# Interface substitutions in a minibinder against a Halorussus nuclease family protein

An aspartate on a target helix, with two glutamates nearby, marks the acidic centre of this site on the bifunctional nuclease family protein from Halorussus. The binder is a 91-residue miniprotein. All structures come from modelling, and all effects on binding are predicted from those models rather than measured.

Target sequence: MDADIDAVRVAMTDDGPVPVIVLAPNDEEGVLPIFIGFEEAVSIARGMEAEDIGRPMTHDLTLDLVEELGGRVTRVVVSALEDNTYIADLHVDTPRGEAVVDARPSDSLALAARTNAPVEVEDDVFESGRRDRDEFDQLQDIKEVVDLEP

Starting binder: RRYVPKEDAEKGIEAFEEFLRAFEAGDNRILRALSKKERRAILLKYIRIKRLKRRLEKRGEELTYETLFPYEREIILEFYELFKKGRRRAQ

This is the structural model for those sequences.
């Protein structure tokens, strides 16, 4: 199913703050939350804000390399949940045809945020991990917790 | 994939250079005239083109029709369409 990166938020837990990517399907109730590290969350948020960072960070470098070699990120699919770990398929159009690269959702979504590439979630993955949007809408957005420009 | 005529790519390059100068000078009139979705779209394309321009410069090259891959010409044209829309609305 088609989805958007709705937000990157920070959940406050007994063990401290934990960033969460909130994926919102276009045609379904609820959200898919994906809990990730702070560095990954900041990278996604930077892409979402369309911030022009003068020196390339890892995901900017990744896109520069893909593009210089004649490739394009075409879509990202959150394709499986295995042992409490989400898996993504990163689709790249290349001179020798389409490549499908196994990736962490955090890396794939950071690239999608920078390219406006479509994001998808497999139906069974969404059904197994879906949560009520109300659990996340009141959480702080990560851009209110950290400075995206350093 | 679409063929991008040379003239269209050249207009897109000129629009990018004009936008770059305005944006670096703090002139956000085009951006303010665009919707939130359109602002994000033009800024993402601006960033990709600016980074491409930097890579070309390191090779002693400029943004031209000839130095762009076909995909890059498409991005330039898409940028140009958003730029024109913003410019019309800002007037």
């Amino acid at each position: 199913m088609d989805a958007d990166i709705d937000a990157v938020r920070v959940a406050m837990t007994d063990d401290g703050p934990v960033p969460v990517i909130v994926l919102a399907p276009n045609d379904e109730e609820g959200v898919l939350p994906i809990f990730i590290g702070f560095e990954e969350a900041v990278s996604i948020a930077r892409g979402m804000e369309a911030e022009d960072i003068g020196r390339p960070m890892t995901h900017d470098l990744t896109l520069d390399l893909v593009e210089e070699l004649g490739g394009r990120v075409t879509r990202v699919v959150v394709s499986a949940l295995e042992d409490n770990t989400y898996i993504a398929d990163l689709h790249v159009d290349t001179p020798r045809g389409e490549a499908v690269v196994d990736a962490r959702p955090s890396d794939s979504l950071a690239l999608a945020a920078r390219t406006n590439a479509p994001v998808e979630v497999e139906d069974d993955v969404f059904e197994s991990g879906r949560r009520d949007r109300d659990e996340f809408d009141q959480l702080q957005d990560i851009k209110e917790v950290v400075d995206l420009e350093p | 994939r679409r063929y991008v005529p040379k003239e269209d790519a050249e207009k897109g390059i000129e629009a990018f250079e004009e936008f770059l100068r305005a944006f670096e000078a703090g002139d956000n009139r085009i951006l303010r005239a665009l919707s939130k979705k359109e602002r994000r779209a033009i800024l993402l394309k601006y960033i990709r083109i600016k980074r491409l321009k930097r890579r070309l410069e390191k090779r002693g090259e400029e943004l031209t029709y000839e130095t762009l891959f076909p995909y890059e010409r498409e991005i330039i044209l898409e940028f140009y369409e958003l730029f024109k829309k913003g410019r019309r609305r800002a007037q």

Binder helix 3 initially directs Arg48, Arg51, Arg55 and Arg59 at the acidic patch of target Asp64, Glu67 and Glu68. Binder Leu43, Leu44 and Ile47 cover target Ala50, while Tyr71 in helix 4 rests against target Arg72. Each design is built from and compared with the template, the best sequence so far.

## 1. Arg1Gly, Ala9Val, Glu72Gln

These substitutions improve predicted binding and are carried forward. The binder's N-terminus gives up a salt bridge to target Asp93, but Gln72 in helix 4 hydrogen-bonds to the backbone of target Glu67. Removing a negative charge beside that glutamate may help, although the effect is not isolated. Position 9 makes no stable contact.

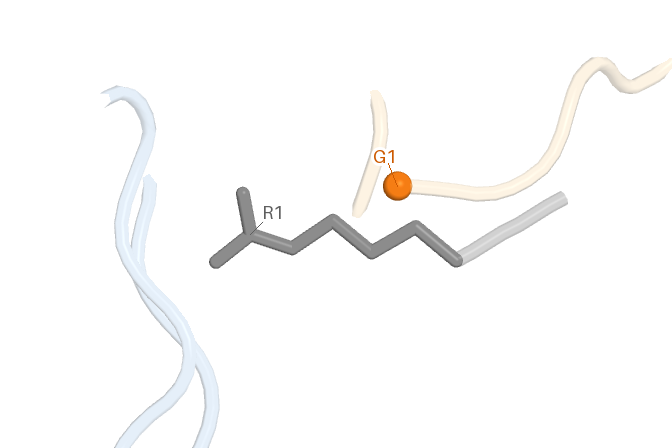
Arg1Gly, with the old binder superposed on the new pose, the old side chain gray and the new residue orange; no target residue (blue in close-ups) is near enough to appear. In every panel, a dashed line is a polar contact in that particular model; the text counts only contacts that most of the models share.

## 2. Glu74Asn, Glu78Leu

Predicted binding is greatly reduced by this pair. Both helix 4 glutamates form salt bridges with target Arg72, and neither neutral replacement keeps a contact. The hydrogen bond from binder Gln72 also disappears. This basic edge of the site appears to favor an acidic partner.

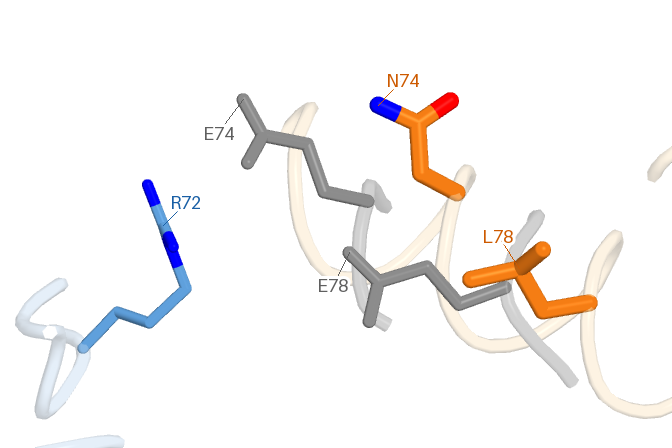
Glu74Asn and Glu78Leu beside target Arg72.

## 3. Arg51Pro, Arg55Pro, Arg59Ser

This combination sharply reduces predicted binding, and the complex cannot be modelled reliably. The template's arginines pair with target Asp64, Glu67 and Glu68. Their replacements remove that charge complementarity, and the prolines probably distort helix 3 as well.

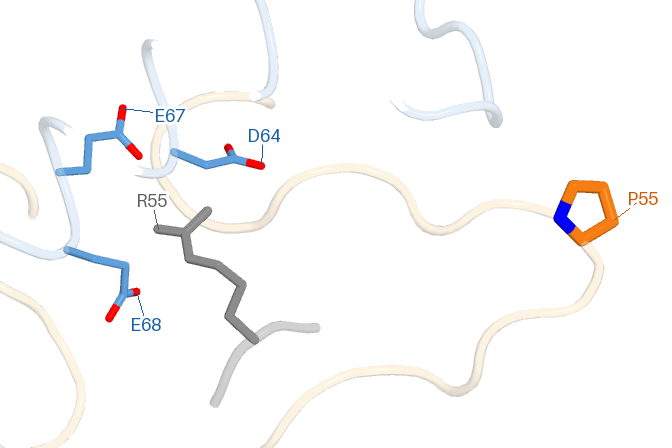
Arg55Pro superposed on the template pose, with target Asp64, Glu67 and Glu68.

## 4. Arg40Lys, Leu43Val, Arg55Gln, Glu78Leu

Here predicted binding is strongly reduced. In helix 3, Lys40 touches target Met48 but lacks the arginine's hydrogen bonds to Asn116 and the Met48 and Ala113 backbones. Binder Val43 meets target Ala50 as Ile47 leaves it. Gln55 loses the salt bridges to the acidic patch, and Leu78 the bridge to target Arg72. Any of these losses could contribute.

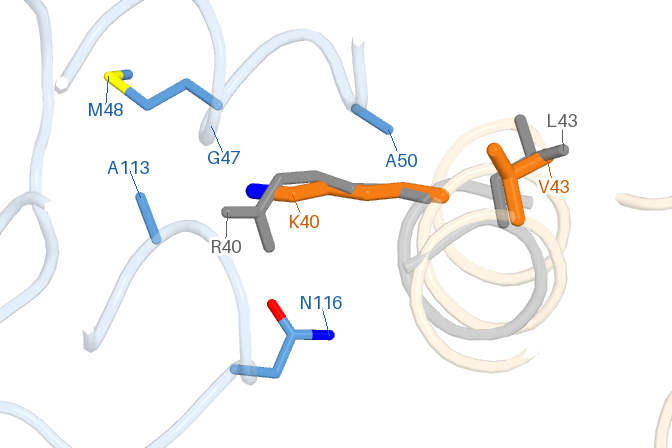
Arg40Lys and Leu43Val near target Met48, Ala50, Ala113 and Asn116.

## 5. Leu44Ala, Arg55Gln, Glu74Tyr, Glu78Lys

Together these reduce predicted binding severely, leaving no dependable placement. Template Leu44 lies against target Ala50, Arg114 and Asn116, a surface that alanine would cover poorly. The other substitutions remove charged partners of the acidic patch and target Arg72.

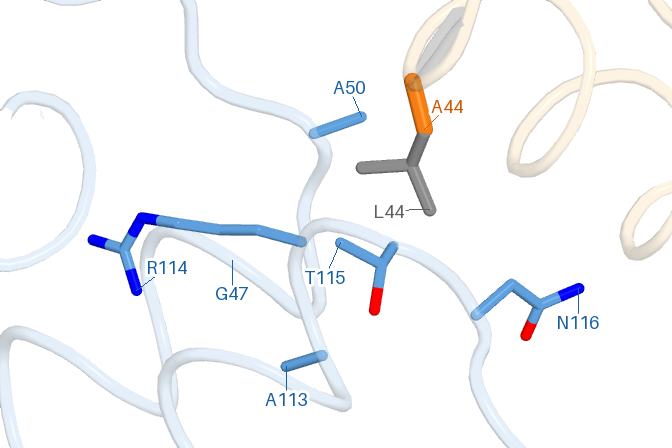
Leu44Ala superposed on the template pose, with target Ala50, Arg114 and Asn116.

## 6. Thr64Ser, Ile75Asn

With this pair, predicted binding is improved, and both substitutions enter the template. Binder loop position 64 has no persistent contact before or after. Ile75 in helix 4 only grazes target Glu67 and Arg72, and Asn75 holds neither. The contacts do not clearly explain the gain, although binder Lys45 no longer sits near the like-charged target Arg72.

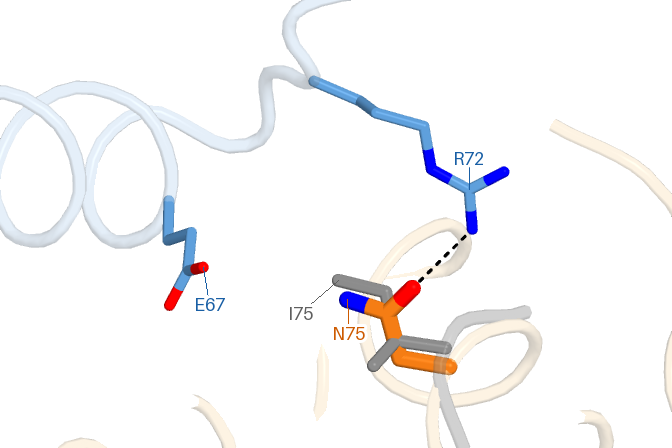
Ile75Asn beside target Glu67 and Arg72.

## 7. Leu44Tyr, Arg51His, Phe69Leu, Asn75Asp

Predicted binding is much reduced in this design. Tyr44 hydrogen-bonds to the backbone of target Ala113, but binder Arg40 loses its hydrogen bonds, suggesting crowding. His51 replaces the salt bridge to target Asp64 with hydrogen bonds to Asp52 and Asp64. Loop residue Leu69 makes only glancing contact, and Asp75 pairs with target Arg72 while approaching the like-charged Glu67.

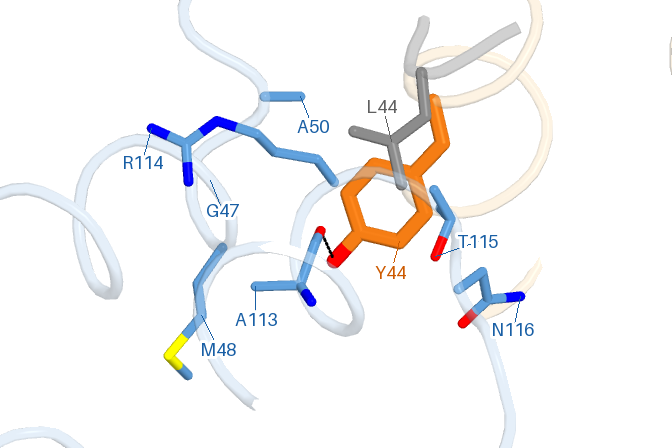
Leu44Tyr among target Met48, Ala50, Ala113, Arg114 and Asn116.

## 8. Leu44Lys, Arg48Lys, Tyr71Phe, Glu78Met

These changes greatly reduce predicted binding, and no reliable complex emerges. Lys44 puts a charge where leucine provides nonpolar packing. Lys48 stays positive but may not reproduce the arginine's fit against target Leu63, Asp64 and Glu67. Phe71 retains an aromatic ring, and Glu78 has no stable contact to lose in the current template.

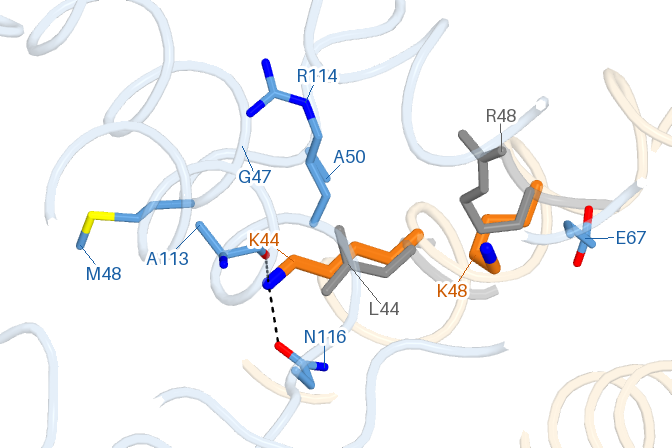
Leu44Lys and Arg48Lys with target Ala50, Glu67, Arg114 and Asn116.

## 9. Ala41Gly, Leu44Asp, Phe69His, Asn75Trp

The result is a large reduction in predicted binding. Asp44 leaves target Ala50 and hydrogen-bonds to Asn116, while binder Arg40 loses its bonds to Met48 and Asn116. Gly41 may also loosen helix 3. A hydrogen bond from His69 to the target Glu68 backbone and packing of Trp75 against Glu67 evidently do not compensate.

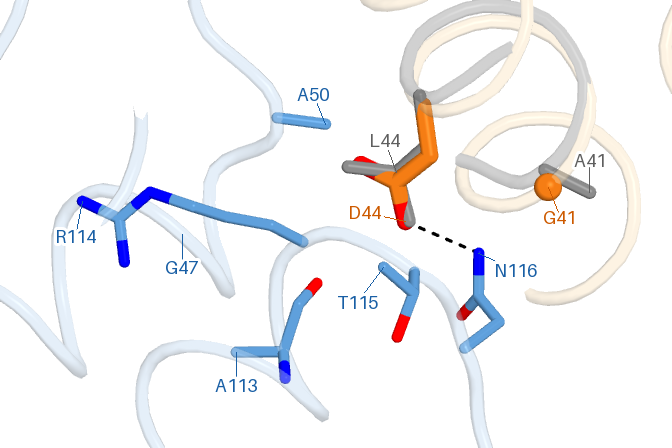
Leu44Asp and Ala41Gly near target Ala50, Arg114 and Asn116.

## 10. Glu61Leu, Tyr71Phe

Predicted binding is essentially unchanged, so the template is retained. Phe71 keeps the tyrosine's packing against target Gly71, Arg72 and Asp93 and also reaches Gly70, suggesting that the ring matters more than its hydroxyl. Binder loop position 61 stays out of steady contact.

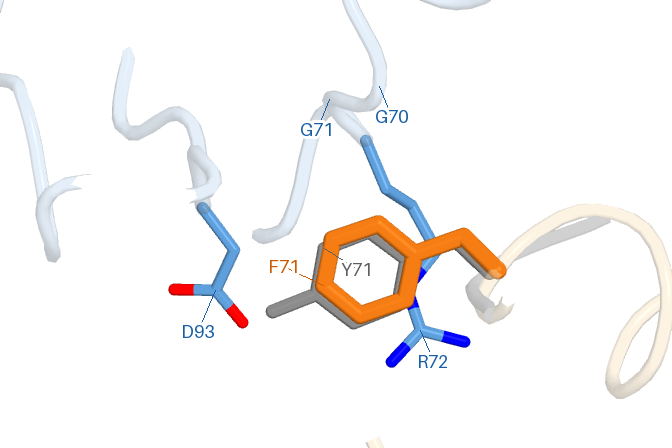
Tyr71Phe against target Gly70, Gly71, Arg72 and Asp93.

## 11. Arg51Phe, Phe69Leu, Tyr71Leu, Glu74Gln

This set markedly reduces predicted binding, and the binder's placement becomes uncertain. It removes the charges that pair with target Asp64 and Arg72, along with the rings beside target Gly70 and Gly71. Both electrostatic and shape complementarity probably suffer.

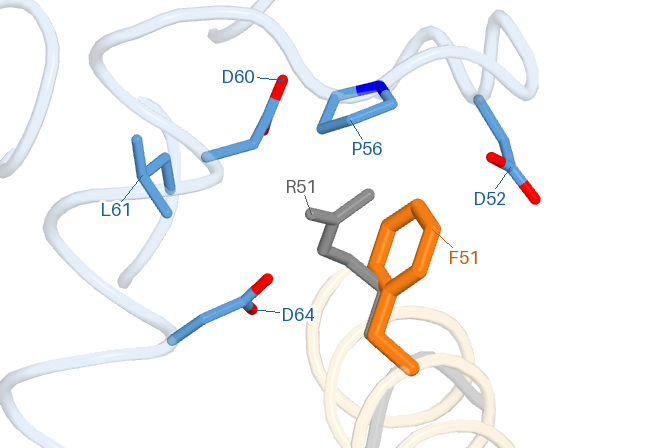
Arg51Phe superposed on the template pose, with target Asp52, Pro56, Asp60 and Asp64.

## 12. Ile47Val, Arg51Tyr, Glu74Tyr

These substitutions leave predicted binding greatly reduced. The shorter Val47 scarcely reaches target Ala50 and Asp52. Tyr51 hydrogen-bonds to target Asp52 and lies against Asp60, but the Asp64 salt bridge is gone, as is the bridge from position 74 to target Arg72. Neutral rings seem poor replacements for these charges.

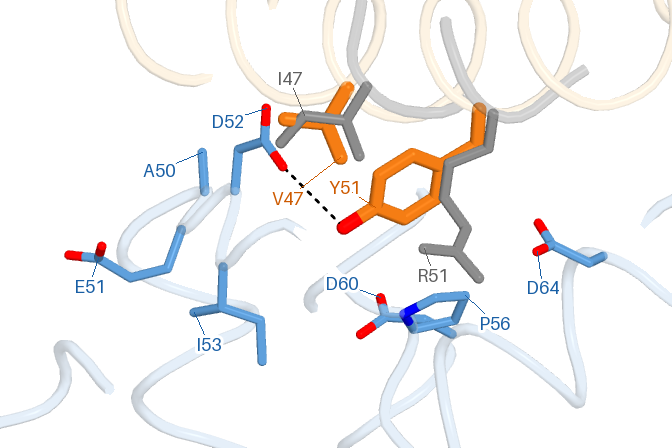
Arg51Tyr and Ile47Val with target Ala50, Asp52, Asp60 and Asp64.

## 13. Leu52Ile, Arg55Lys, Tyr71Asn, Glu74Pro

Predicted binding is sharply reduced. Ile52 gains packing against target Glu67, but Lys55 bridges only Asp64 and Glu67, missing Glu68. Asn71 hydrogen-bonds to the target backbone at Gly70 and Thr94 while losing the packing against Gly71 and Arg72. Pro74 forfeits its salt bridge and may disturb helix 4. Elsewhere, binder Arg40 and Lys50 release target Asn116 and Asp52, and new contacts from binder Lys37 and Lys45 appear insufficient.

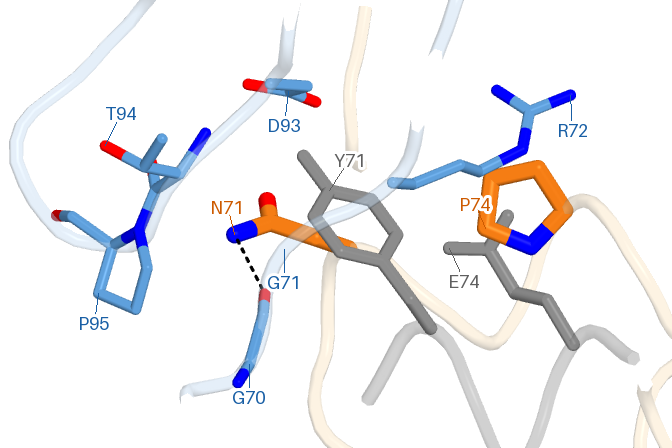
Tyr71Asn and Glu74Pro near target Gly70, Arg72, Asp93 and Thr94.

## 14. Ala41Arg, Leu44Tyr, Phe69Ser

This design shows strongly reduced predicted binding. As in design 7, Tyr44 bonds to the target Ala113 backbone, and binder Arg40 loses its bonds to Ala113 and Asn116. The recurrence suggests that tyrosine competes with its neighbour one helical turn away. Arg41 only brushes target Asn116, and Ser69 loses the packing against Glu68 and Gly70.

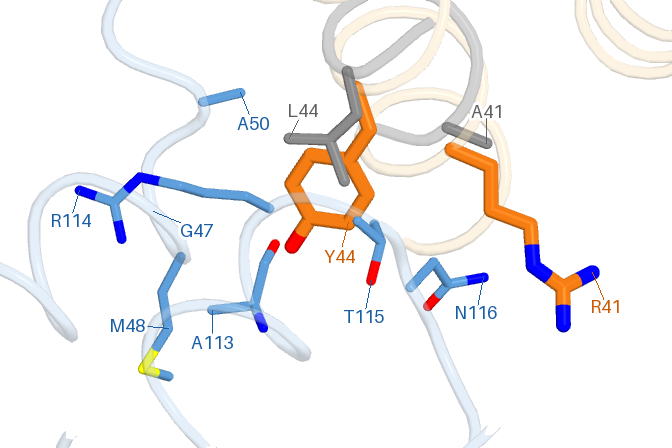
Leu44Tyr and Ala41Arg beside target Ala50, Ala113, Arg114 and Asn116.

## 15. Arg55Lys, Arg59Lys, Phe69Asn, Tyr71Arg

Combined, these substitutions reduce predicted binding steeply and yield no trustworthy pose. The lysines preserve charge but lack arginine's broad guanidinium group for engaging the acidic patch. Binder Arg71 would also place a positive charge beside target Arg72.

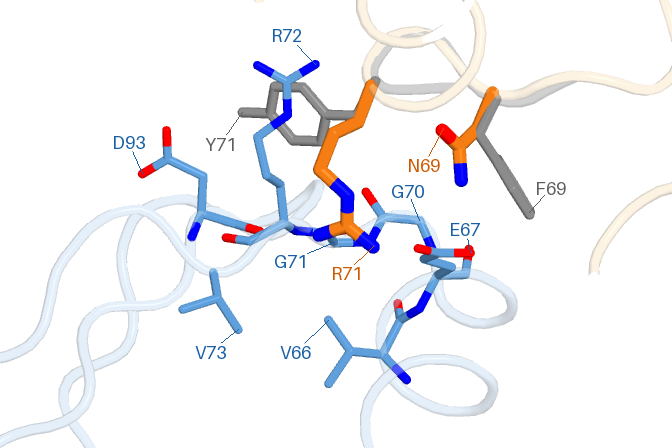
Tyr71Arg and Phe69Asn superposed on the template pose, with target Gly70, Gly71, Arg72 and Asp93.

## 16. Phe23Lys, Glu61Leu

The pair leaves predicted binding about the same and is not adopted. Neither position 23 in helix 1 nor loop position 61 steadily contacts the target. Elsewhere, binder Ile47 gains packing against target Glu51, while Arg59 loses its salt bridge to Glu68.

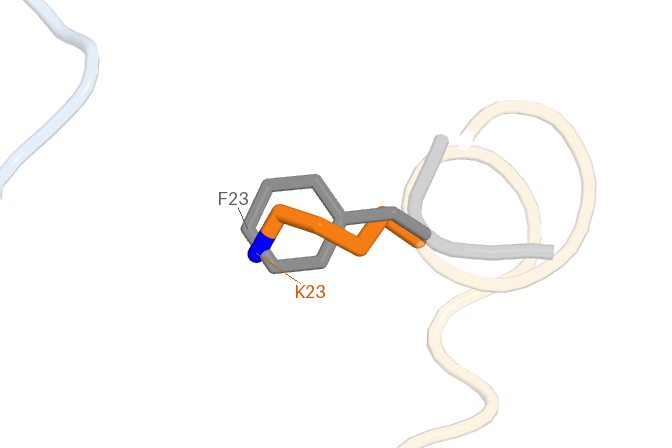
Phe23Lys, with no target residue close enough to be drawn.

## 17. Asp8Asn, Phe23Lys, Arg40Lys, Phe69Thr

Predicted binding is improved, and the whole set is kept. Lys40 lacks the arginine's backbone hydrogen bonds, but rests against target Met48 and, unlike in design 4, retains the bond to Asn116. Thr69 only skims target Glu67 and Gly70, and binder Leu44 no longer packs against Asn116. Positions 8 and 23 make no lasting contact. These contacts do not explain the gain, but they indicate that neither Arg40 nor Phe69 is indispensable.

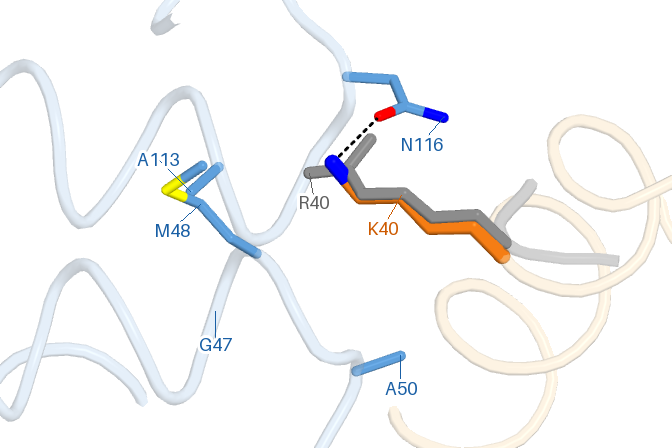
Arg40Lys near target Met48, Ala113 and Asn116.

## Final design

Design 17 is the best overall, with predicted binding greatly improved over the start. It carries Arg1Gly, Asp8Asn, Ala9Val, Phe23Lys, Arg40Lys, Thr64Ser, Phe69Thr, Glu72Gln and Ile75Asn.

Final binder: GRYVPKENVEKGIEAFEEFLRAKEAGDNRILRALSKKERKAILLKYIRIKRLKRRLEKRGEELSYETLTPYQRENILEFYELFKKGRRRAQ

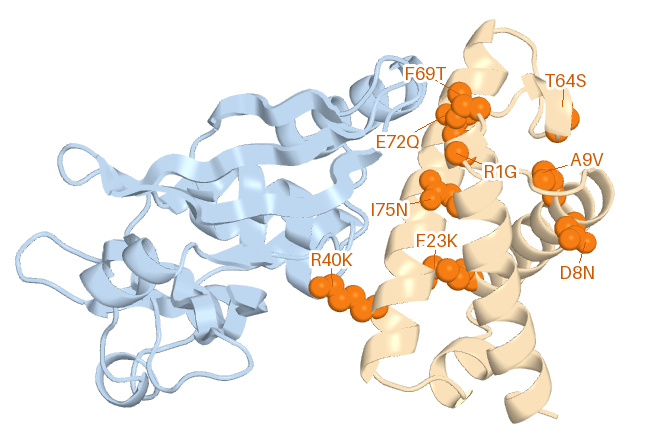
The final complex, with the target pale blue, the binder pale orange and side chains that differ from the start as orange spheres.

## What the target favors

Because every design combines substitutions, preferences at single positions are inferences. The predictions chiefly favor a positive face on binder helix 3, with Arg48, Arg51, Arg55 and Arg59 across target Asp64, Glu67 and Glu68, and Lys50 beside target Asp52. They also favor medium-sized aliphatic residues, Leu44 and Ile47, over target Ala50. Binder position 40 accepts arginine or lysine, preferably hydrogen-bonded to target Asn116.

On helix 4, the predictions favor tyrosine or phenylalanine at 71 and glutamate at 74, both engaging target Arg72. In the final model, binder Asn75 also hydrogen-bonds to that arginine, and Tyr71 to target Asp93. Binder positions 23 and 61 appear tolerant, and 69 need not be aromatic.

The predictions disfavor designs that replace the arginines facing the acidic patch, remove Glu74 or the ring at 71, introduce proline into the contacting helices, or make position 44 small, charged or bulky. New hydrogen bonds do not rescue predicted binding in the designs that give up these features.